The target was an isochorismatase family protein from Actinomycetes.

Target sequence: MGGVRGYPEIAQRADQATQVFTKVYASVFAGTGLEAWLRESNIDTITLTGFMTNNCVIGSVAAAEPLGFNVEVLSDATGAINIANEAGSASAQQIHETLMTLLHSNWAAVSTTDQWLSALNSGSALAGSNLIVSAAQGHEQYQR

Starting minibinder sequence: MKKKLKEFPESYKNKADISTTGKVKVKRFKNPLEVYETLDELAKDMIRIAKEEYGVDLPDFKETRKKIKEDIKEIKKNN

The two are predicted to dock like this:
């Protein structure tokens, strides 16, 4: 018996627990087998990391909502780039902070990696905001 | 009494991590140690790509990565 490493049947199950897809669109779901894999694995919650916030992260969060997945985003493990074009310009920081605020308001629980690890260690759930609360707080903050 | 995880807590059992840097990497972890090890590897790749390809530093994640390495060491010592 090959034990924990390299045993073909065990390695096949371990490889099925880890999947790599080539992105076709901004969303990690579009044009991939990801949704099927998550459902076959009984996954209801996905935790997003990576680059770029302004592309694959927002596209994937938006796609996940109608599919019924709970979404977590690690704000210190995602990032944006500086963008400028005919429509306007924004720094990487402006883009990232804006998108994290948007996602936390409705589609995802946005947290730092430390907060996420603390929740895992203590068995606590991550909390998001909601659109009603976020909009009310935004109105007060930017009222003149 | 606070104790290190050896088994997944209920809050994780239906979760998967998805990294979007480069390719889409999706993983359902078998145990908590694998979570920490996979996050460390993903963080290393993301820090490298962000700096090399986009000129962006991720200082908060570098600090979080140090904590992850300490947690890995502690989990392995207690096993």
């Amino acid at each position: 018996m090959g034990g924990v490493r390299g045993y073909p049947e065990i390695a096949q199950r371990a490889d099925q627990a880890t999947q790599v897809f080539t992105k076709v669109y901004a969303s990690v779901f579009a044009g991939t087998g990801l949704e099927a894999w998550l459902r076959e694995s009984n996954i209801d919650t996905i935790t997003l990391t990576g680059f770029m916030t302004n592309n694959c992260v927002i596209g994937s969060v938006a796609a996940a909502e109608p599919l019924g997945f709970n979404v977590e985003v690690l704000s210190d493990a995602t990032g944006a780039i500086n963008i400028a074009n005919e429509a306007g310009s924004a720094s990487a920081q402006q883009i990232h902070e804006t998108l994290m605020t948007l996602l936390h308001s409705n589609w995802a629980a946005v947290s730092t990696t430390d907060q996420w690890l603390s929740a895992l260690n203590s068995g606590s759930a991550l909390a998001g905001s909601n659109l009603i609360v976020s909009a009310a707080q935004g109105h007060e903050q930017y009222q003149r | 009494m606070k104790k290190k995880l050896k088994e997944f807590p209920e809050s994780y059992k239906n979760k998967a991590d998805i990294s979007t840097t480069g390719k889409v990497k999706v993983k359902r972890f078998k145990n908590p140690l694998e979570v920490y090890e996979t996050l460390d590897e993903l963080a290393k790749d993301m820090i490298r790509i962000a700096k090399e390809e986009y000129g962006v530093d991720l200082p908060d994640f570098k600090e979080t990565r140090k904590k992850i390495k300490e947690d890995i060491k502690e989990i392995k010592k207690n096993n």

All structures and binding outcomes described here are computed predictions, not measurements.

The first variant carried D60P, in the binder's second helix, where the aspartate had no consistent contact with the target. It scored above the starting design and became the parent sequence. The proline had no consistent contact either, although binder D17 now lay against target W116. Proline may have stiffened the start of the helix, but the contacts at this position did not explain the gain.

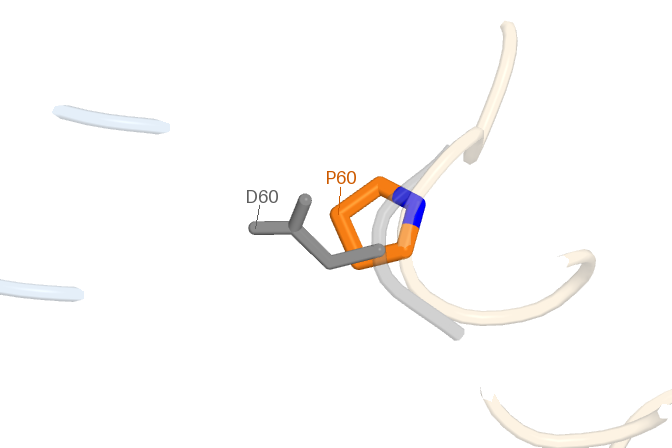
Close-up of D60P with the old binder laid onto the new pose, the old side chain in gray and the new one in orange; target residues, blue in close-ups, are too distant to appear here. Throughout, dashed lines are the polar contacts of just the one model drawn; a bond that most other predictions lack is treated as absent in the text.

K30E reversed the charge of a binder loop residue that only grazed target A14. Predicted binding was unchanged, and the parent sequence was kept. The glutamate found no lasting partner, which suggested that charge mattered little at this peripheral site.

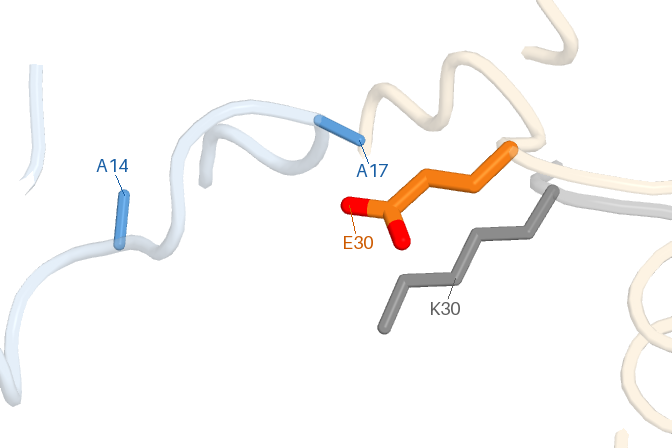
The K30E substitution, with target A14 and A17.

In the binder's N-terminal loop, S11K replaced a serine that hydrogen-bonded to the backbone of target L120. This variant ranked lower than the parent sequence and was dropped. The lysine rested against target G123 without making that bond, so a long side chain was probably a poor substitute for a short hydroxyl so near the target backbone.

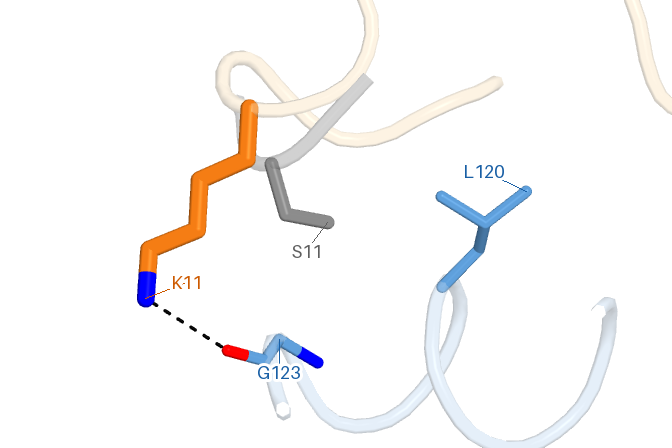
The S11K substitution, with target L120 and G123.

R28Y altered the loop after the binder's second strand, where the arginine lay against target A17 and I43. Predicted binding was reduced, and arginine was retained. The tyrosine preserved those contacts and hydrogen-bonded to the backbone of target S41, but binder T20 and G22 lost their backbone hydrogen bonds to target K23. The loss of positive charge, or a shift imposed by the rigid ring, may have outweighed the new bond.

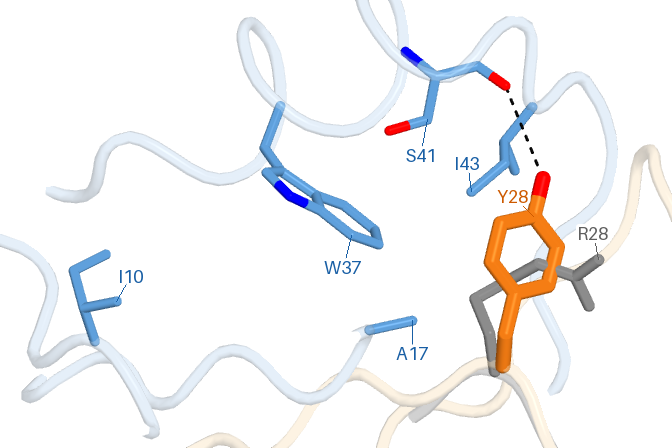
R28Y beside target A17, W37, S41 and I43.

V26Y fell within the second strand, where the valine paired its backbone with target Q19 and nestled among target F21, L34 and W37. The variant scored below the parent sequence and was set aside. Tyrosine kept these interactions and also leaned on Q19, yet the hydrogen bonds from binder S11 to target L120 and from binder T20 to target K23 disappeared. Fitting a larger ring into this hydrophobic patch possibly displaced other parts of the binder.

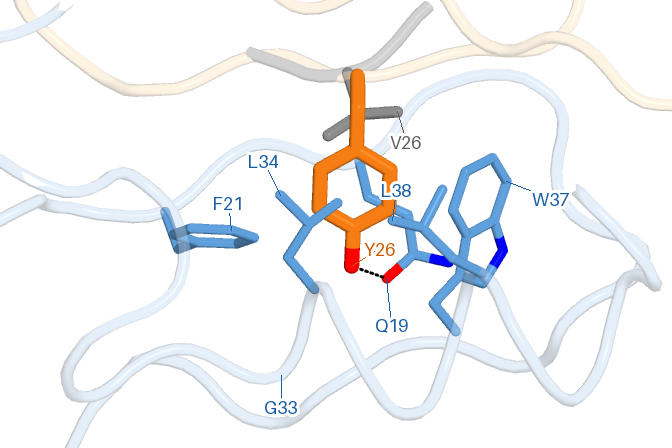
V26Y among target Q19, F21, L34 and W37.

Near the binder's N terminus, L5V shortened a leucine that touched target N121. The variant ranked level with the parent sequence and was not adopted. Valine no longer reached the target reliably, implying that the original contact contributed little.

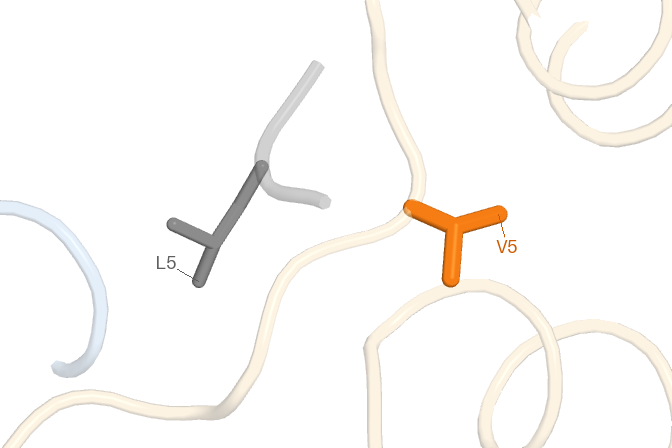
L5V, with the old binder laid onto the new pose and no target residue near enough to draw.

I18T and F61K were introduced together. In the binder's first strand, I18 paired its backbone with target T47 and T49 and set its side chain against target L34, I46 and L48; in the second helix, F61 covered target D76, A77 and T78. The double variant ranked lower, and neither substitution was kept. The binder could not be placed on the target with confidence, so no new contacts could be assigned. Replacing hydrophobic side chains with polar or charged ones was the likely cause, though the effects of the two could not be separated.

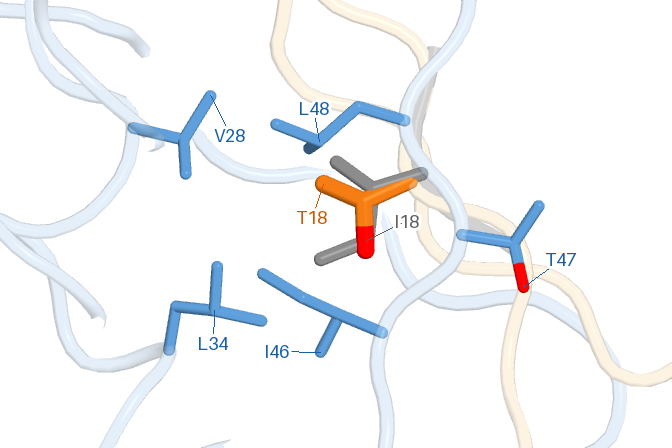
I18T, with target V28, L34, I46, T47 and L48.

V24M lengthened a second-strand residue that formed a backbone pair with target F21 and contacted target F21, K23 and V28. Predicted binding stayed about the same, and valine remained. Methionine held the same contacts and extended to target L34, while binder G22 lost its hydrogen bond to target K23. The site appeared to accommodate a longer, flexible hydrophobic residue without rewarding it.

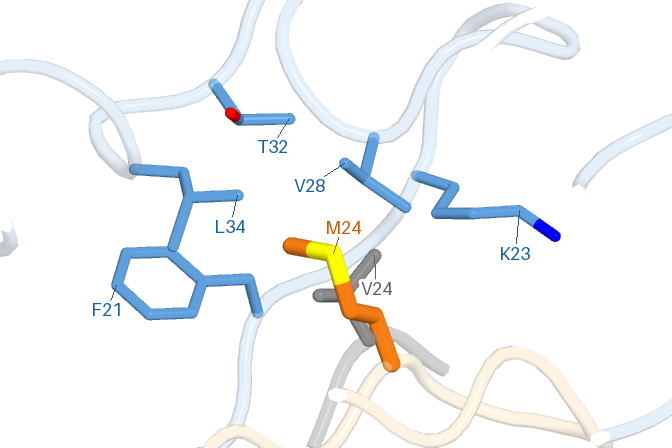
V24M beside target F21, K23, V28 and L34.

Y12K exchanged an aromatic residue of the N-terminal loop that rested on target W116 and L120. It scored below the parent sequence and was discarded. The lysine touched target L120 and G123 but not W116, and binder L5, P9 and S11 lost contacts with target N121 or L120. The ring had probably helped to hold this loop against the target helix.

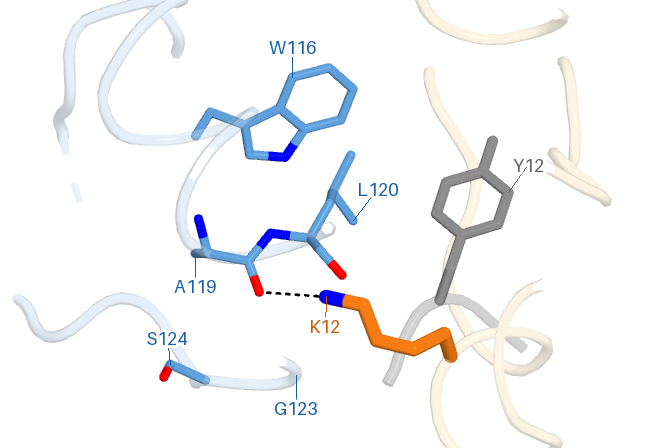
Y12K, with target W116, L120 and G123.

Another variant combined L42P, at a first-helix leucine contacting target T49 and G50, with V56K, at a loop valine contacting target I81. Predicted binding was reduced, and the parent sequence stood. No reliable bound arrangement emerged. A proline within the helix could have disrupted it, and a charge beside target I81 could have been unfavorable, but neither substitution was examined alone.

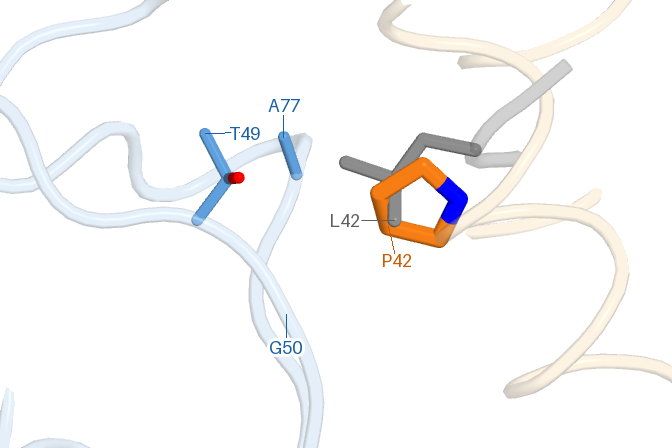
L42P, with target T49, G50 and A77.

A16V enlarged a first-strand alanine that touched target I43 and paired its backbone with target T45 and T47. The variant scored on a par with the parent sequence and was not carried forward. Valine maintained those interactions and reached target W37, whereas binder V26 lost contact with target L34 and binder I18 lost a hydrogen bond to target T49. The gains and losses may have canceled.

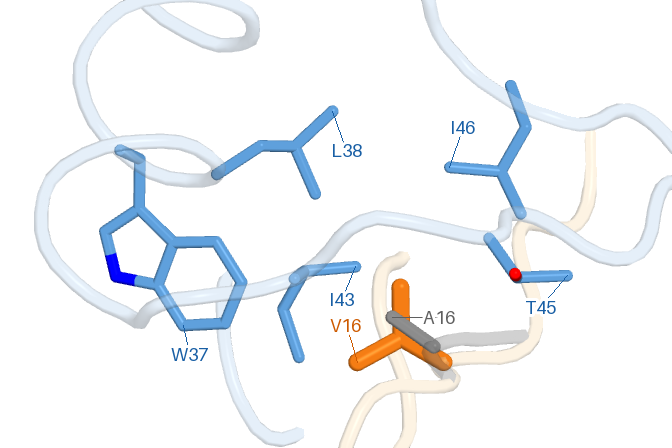
A16V among target W37, I43 and T45.

S11P placed proline at the loop serine that hydrogen-bonded to the backbone of target L120. This variant ranked lower, so serine stayed. The modeled complex was too uncertain for contacts to be read. Like lysine, proline lacks the hydroxyl, which offered a common explanation for both results at this position; it may also have distorted the loop.

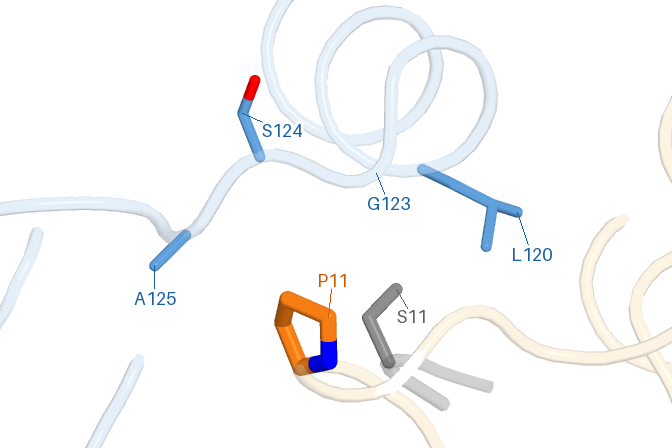
S11P, with target L120, G123, S124 and A125.

In the same loop, K13D reversed the charge of a lysine that made only glancing contact with target I43. Predicted binding was essentially unchanged, and the substitution was left out. The aspartate did not engage the target consistently, as might be expected of a side chain exposed mostly to solvent.

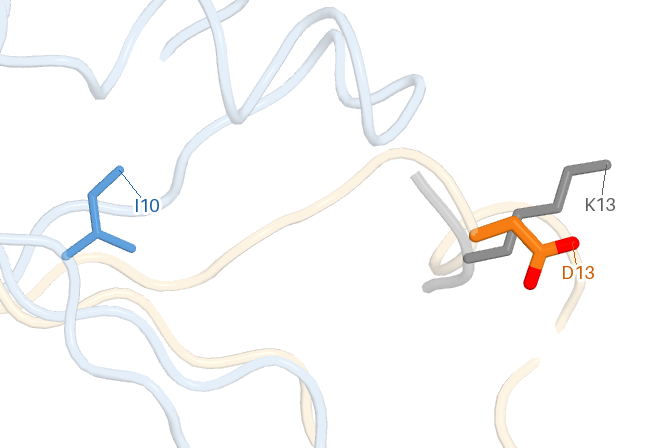
The K13D substitution, with target I10.

D17L and L58W were made in one variant. Binder D17, in the first strand, lay against target W116, and binder L58, in the loop between the helices, only brushed target F51. The variant scored far above the parent sequence and replaced it. L17 contacted target T47 as well as W116, while W58 hydrogen-bonded to the backbone of target T78 and settled against target G79, A92, Q93 and H96. Leucine plausibly suited the target tryptophan better than a carboxylate did, and the new indole covered surface that the old leucine had not reached, but the gain could not be apportioned. It came despite the loss of the binder S11 hydrogen bond and of the contact between binder Y12 and target W116, so neither appeared indispensable.

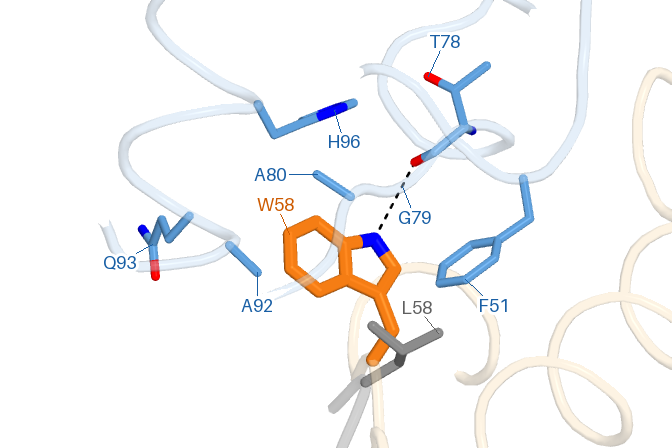
L58W among target F51, T78, G79, A92, Q93 and H96.

K25I was paired with Y54F. The second-strand lysine had marginal contact with target Q19 and V20, and the first-helix tyrosine sat against target F51, M52 and I81. The variant ranked alongside the parent sequence, which was retained. I25 remained marginal and F54 kept the same neighbors, suggesting that the ring at binder position 54 mattered more than its hydroxyl.

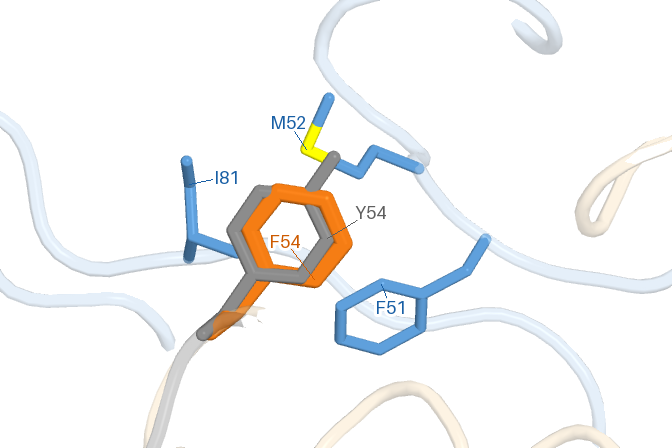
Y54F beside target F51, M52 and I81.

R28K changed the loop arginine, which at this stage paired its backbone with target A17 and contacted target W37, S41 and I43. Predicted binding was unchanged, and arginine was kept. Lysine preserved these interactions, added packing against target A17 and hydrogen-bonded to the backbone of target S41. Taken with the tyrosine result, this pointed to a preference for a flexible, positively charged side chain.

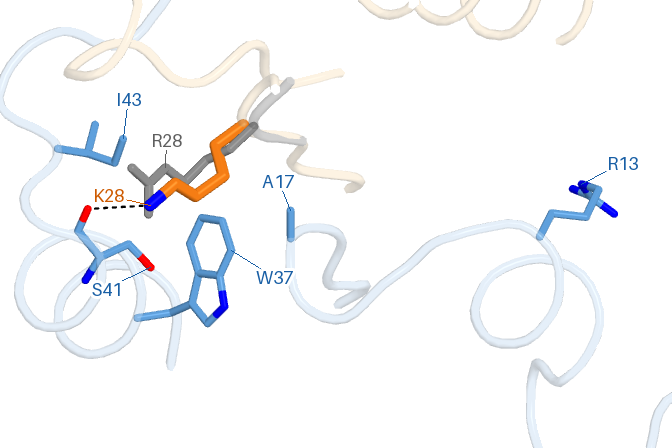
R28K, with target R13, A17, W37, S41 and I43.

L17Q put a polar amide in place of the first-strand leucine that contacted target T47 and W116. It scored below the parent sequence, and leucine stayed. Glutamine hydrogen-bonded to target T49 but gave up the leucine's packing, and binder W58 lost its bond to the backbone of target T78. Hydrophobic contact thus seemed more valuable here than a new hydrogen bond, although this comparison did not establish how much of the earlier gain came from D17L.

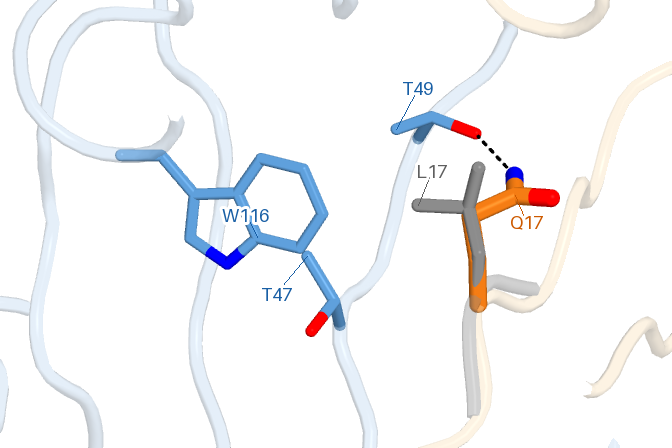
L17Q beside target T47, T49 and W116.

In the first helix, L42Y replaced a leucine that by now only skimmed target T49. Predicted binding was improved, and the variant became the parent sequence. The tyrosine had equally slight contact with T49; elsewhere, binder L39 gained contact with target T113 and binder T21 stopped packing against target F51. A small adjustment of the helix was possible, but the tyrosine's own contacts did not account for the result.

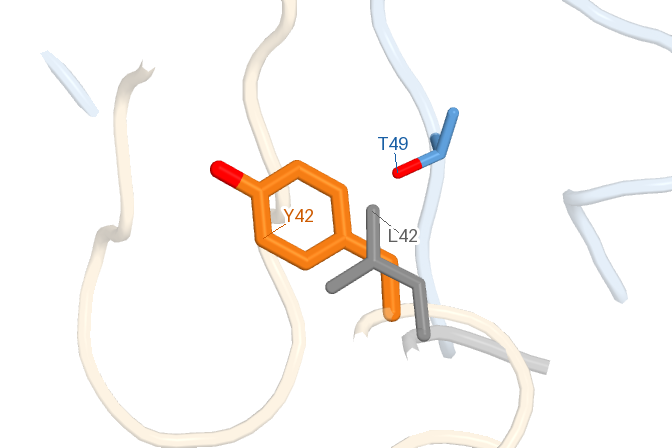
The L42Y substitution, with target T49.

R28K was then examined in the background containing Y42, where the arginine paired its backbone with target A17 and touched target A17, W37, S41 and I43. The variant scored about the same as the parent sequence and was not adopted. Lysine retained the backbone pairing and the I43 contact and hydrogen-bonded to the S41 backbone, but lost the remaining packing. The two basic residues again appeared interchangeable.

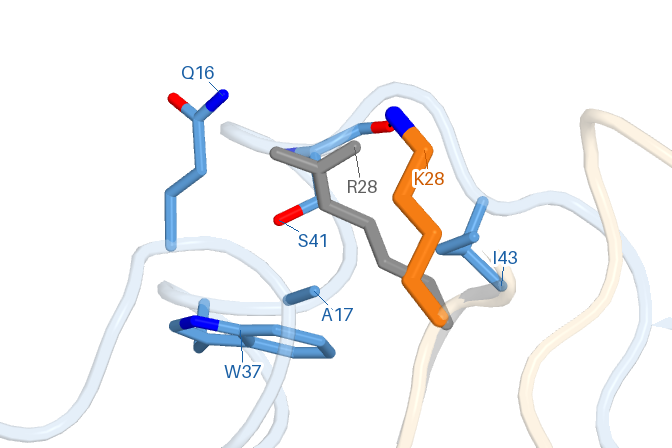
R28K, with target Q16, A17, W37, S41 and I43.

The best design overall carried D17L, L42Y, L58W and D60P. It ranked far higher than the starting design, and its interface was predicted with confidence.

Final sequence: MKKKLKEFPESYKNKALISTTGKVKVKRFKNPLEVYETLDEYAKDMIRIAKEEYGVDWPPFKETRKKIKEDIKEIKKNN

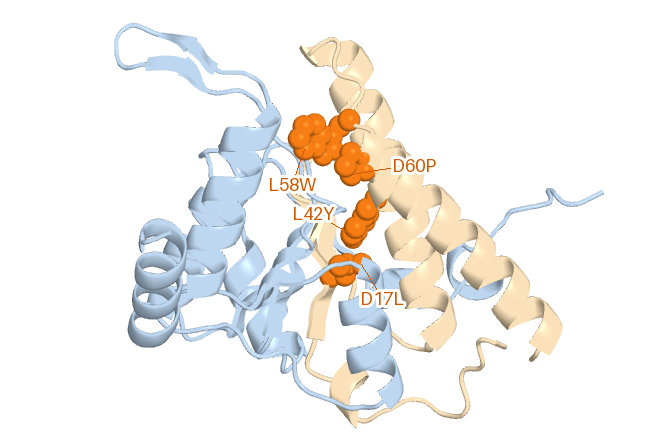
The whole final complex, with the target in pale blue, the binder in pale orange and the side chains that differ from the start as orange spheres.

The predictions favored a binder that paired with the target's strands through its backbone and placed hydrophobic side chains alongside. Binder N14, A16, I18 and T20 hydrogen-bonded along target D44 to T49, and binder V24, V26 and R28 paired with target F21, Q19 and A17, respectively. Within these segments, aliphatic residues fared best: leucine at binder position 17 against target T47 and W116, isoleucine at 18 against target I46 and L48, and valine at 26 against target L34 and W37. Binder position 16 accepted alanine or valine, 24 accepted valine or methionine, and 28 accepted arginine or lysine.

Around the strands, the favored designs presented aromatic side chains: binder Y12 by target L120, tyrosine or phenylalanine at 54 by target F51, M52 and I81, and binder F61 by target A77 and T78. Binder W58, introduced only together with L17, reached target A92 and H96 while bonding to the T78 backbone. Tyrosine at binder position 42 and proline at 60 were also preferred, for reasons that direct contacts did not reveal, whereas the substitutions at peripheral positions 5, 13 and 30 made little difference.

The predictions disfavored a polar residue in place of binder L17, tyrosine at 26 or 28, lysine at 12, and lysine or proline in place of S11. On the evidence of paired substitutions only, they also argued against proline within the first helix and against polar or charged replacements for the hydrophobic binder residues I18, V56 and F61.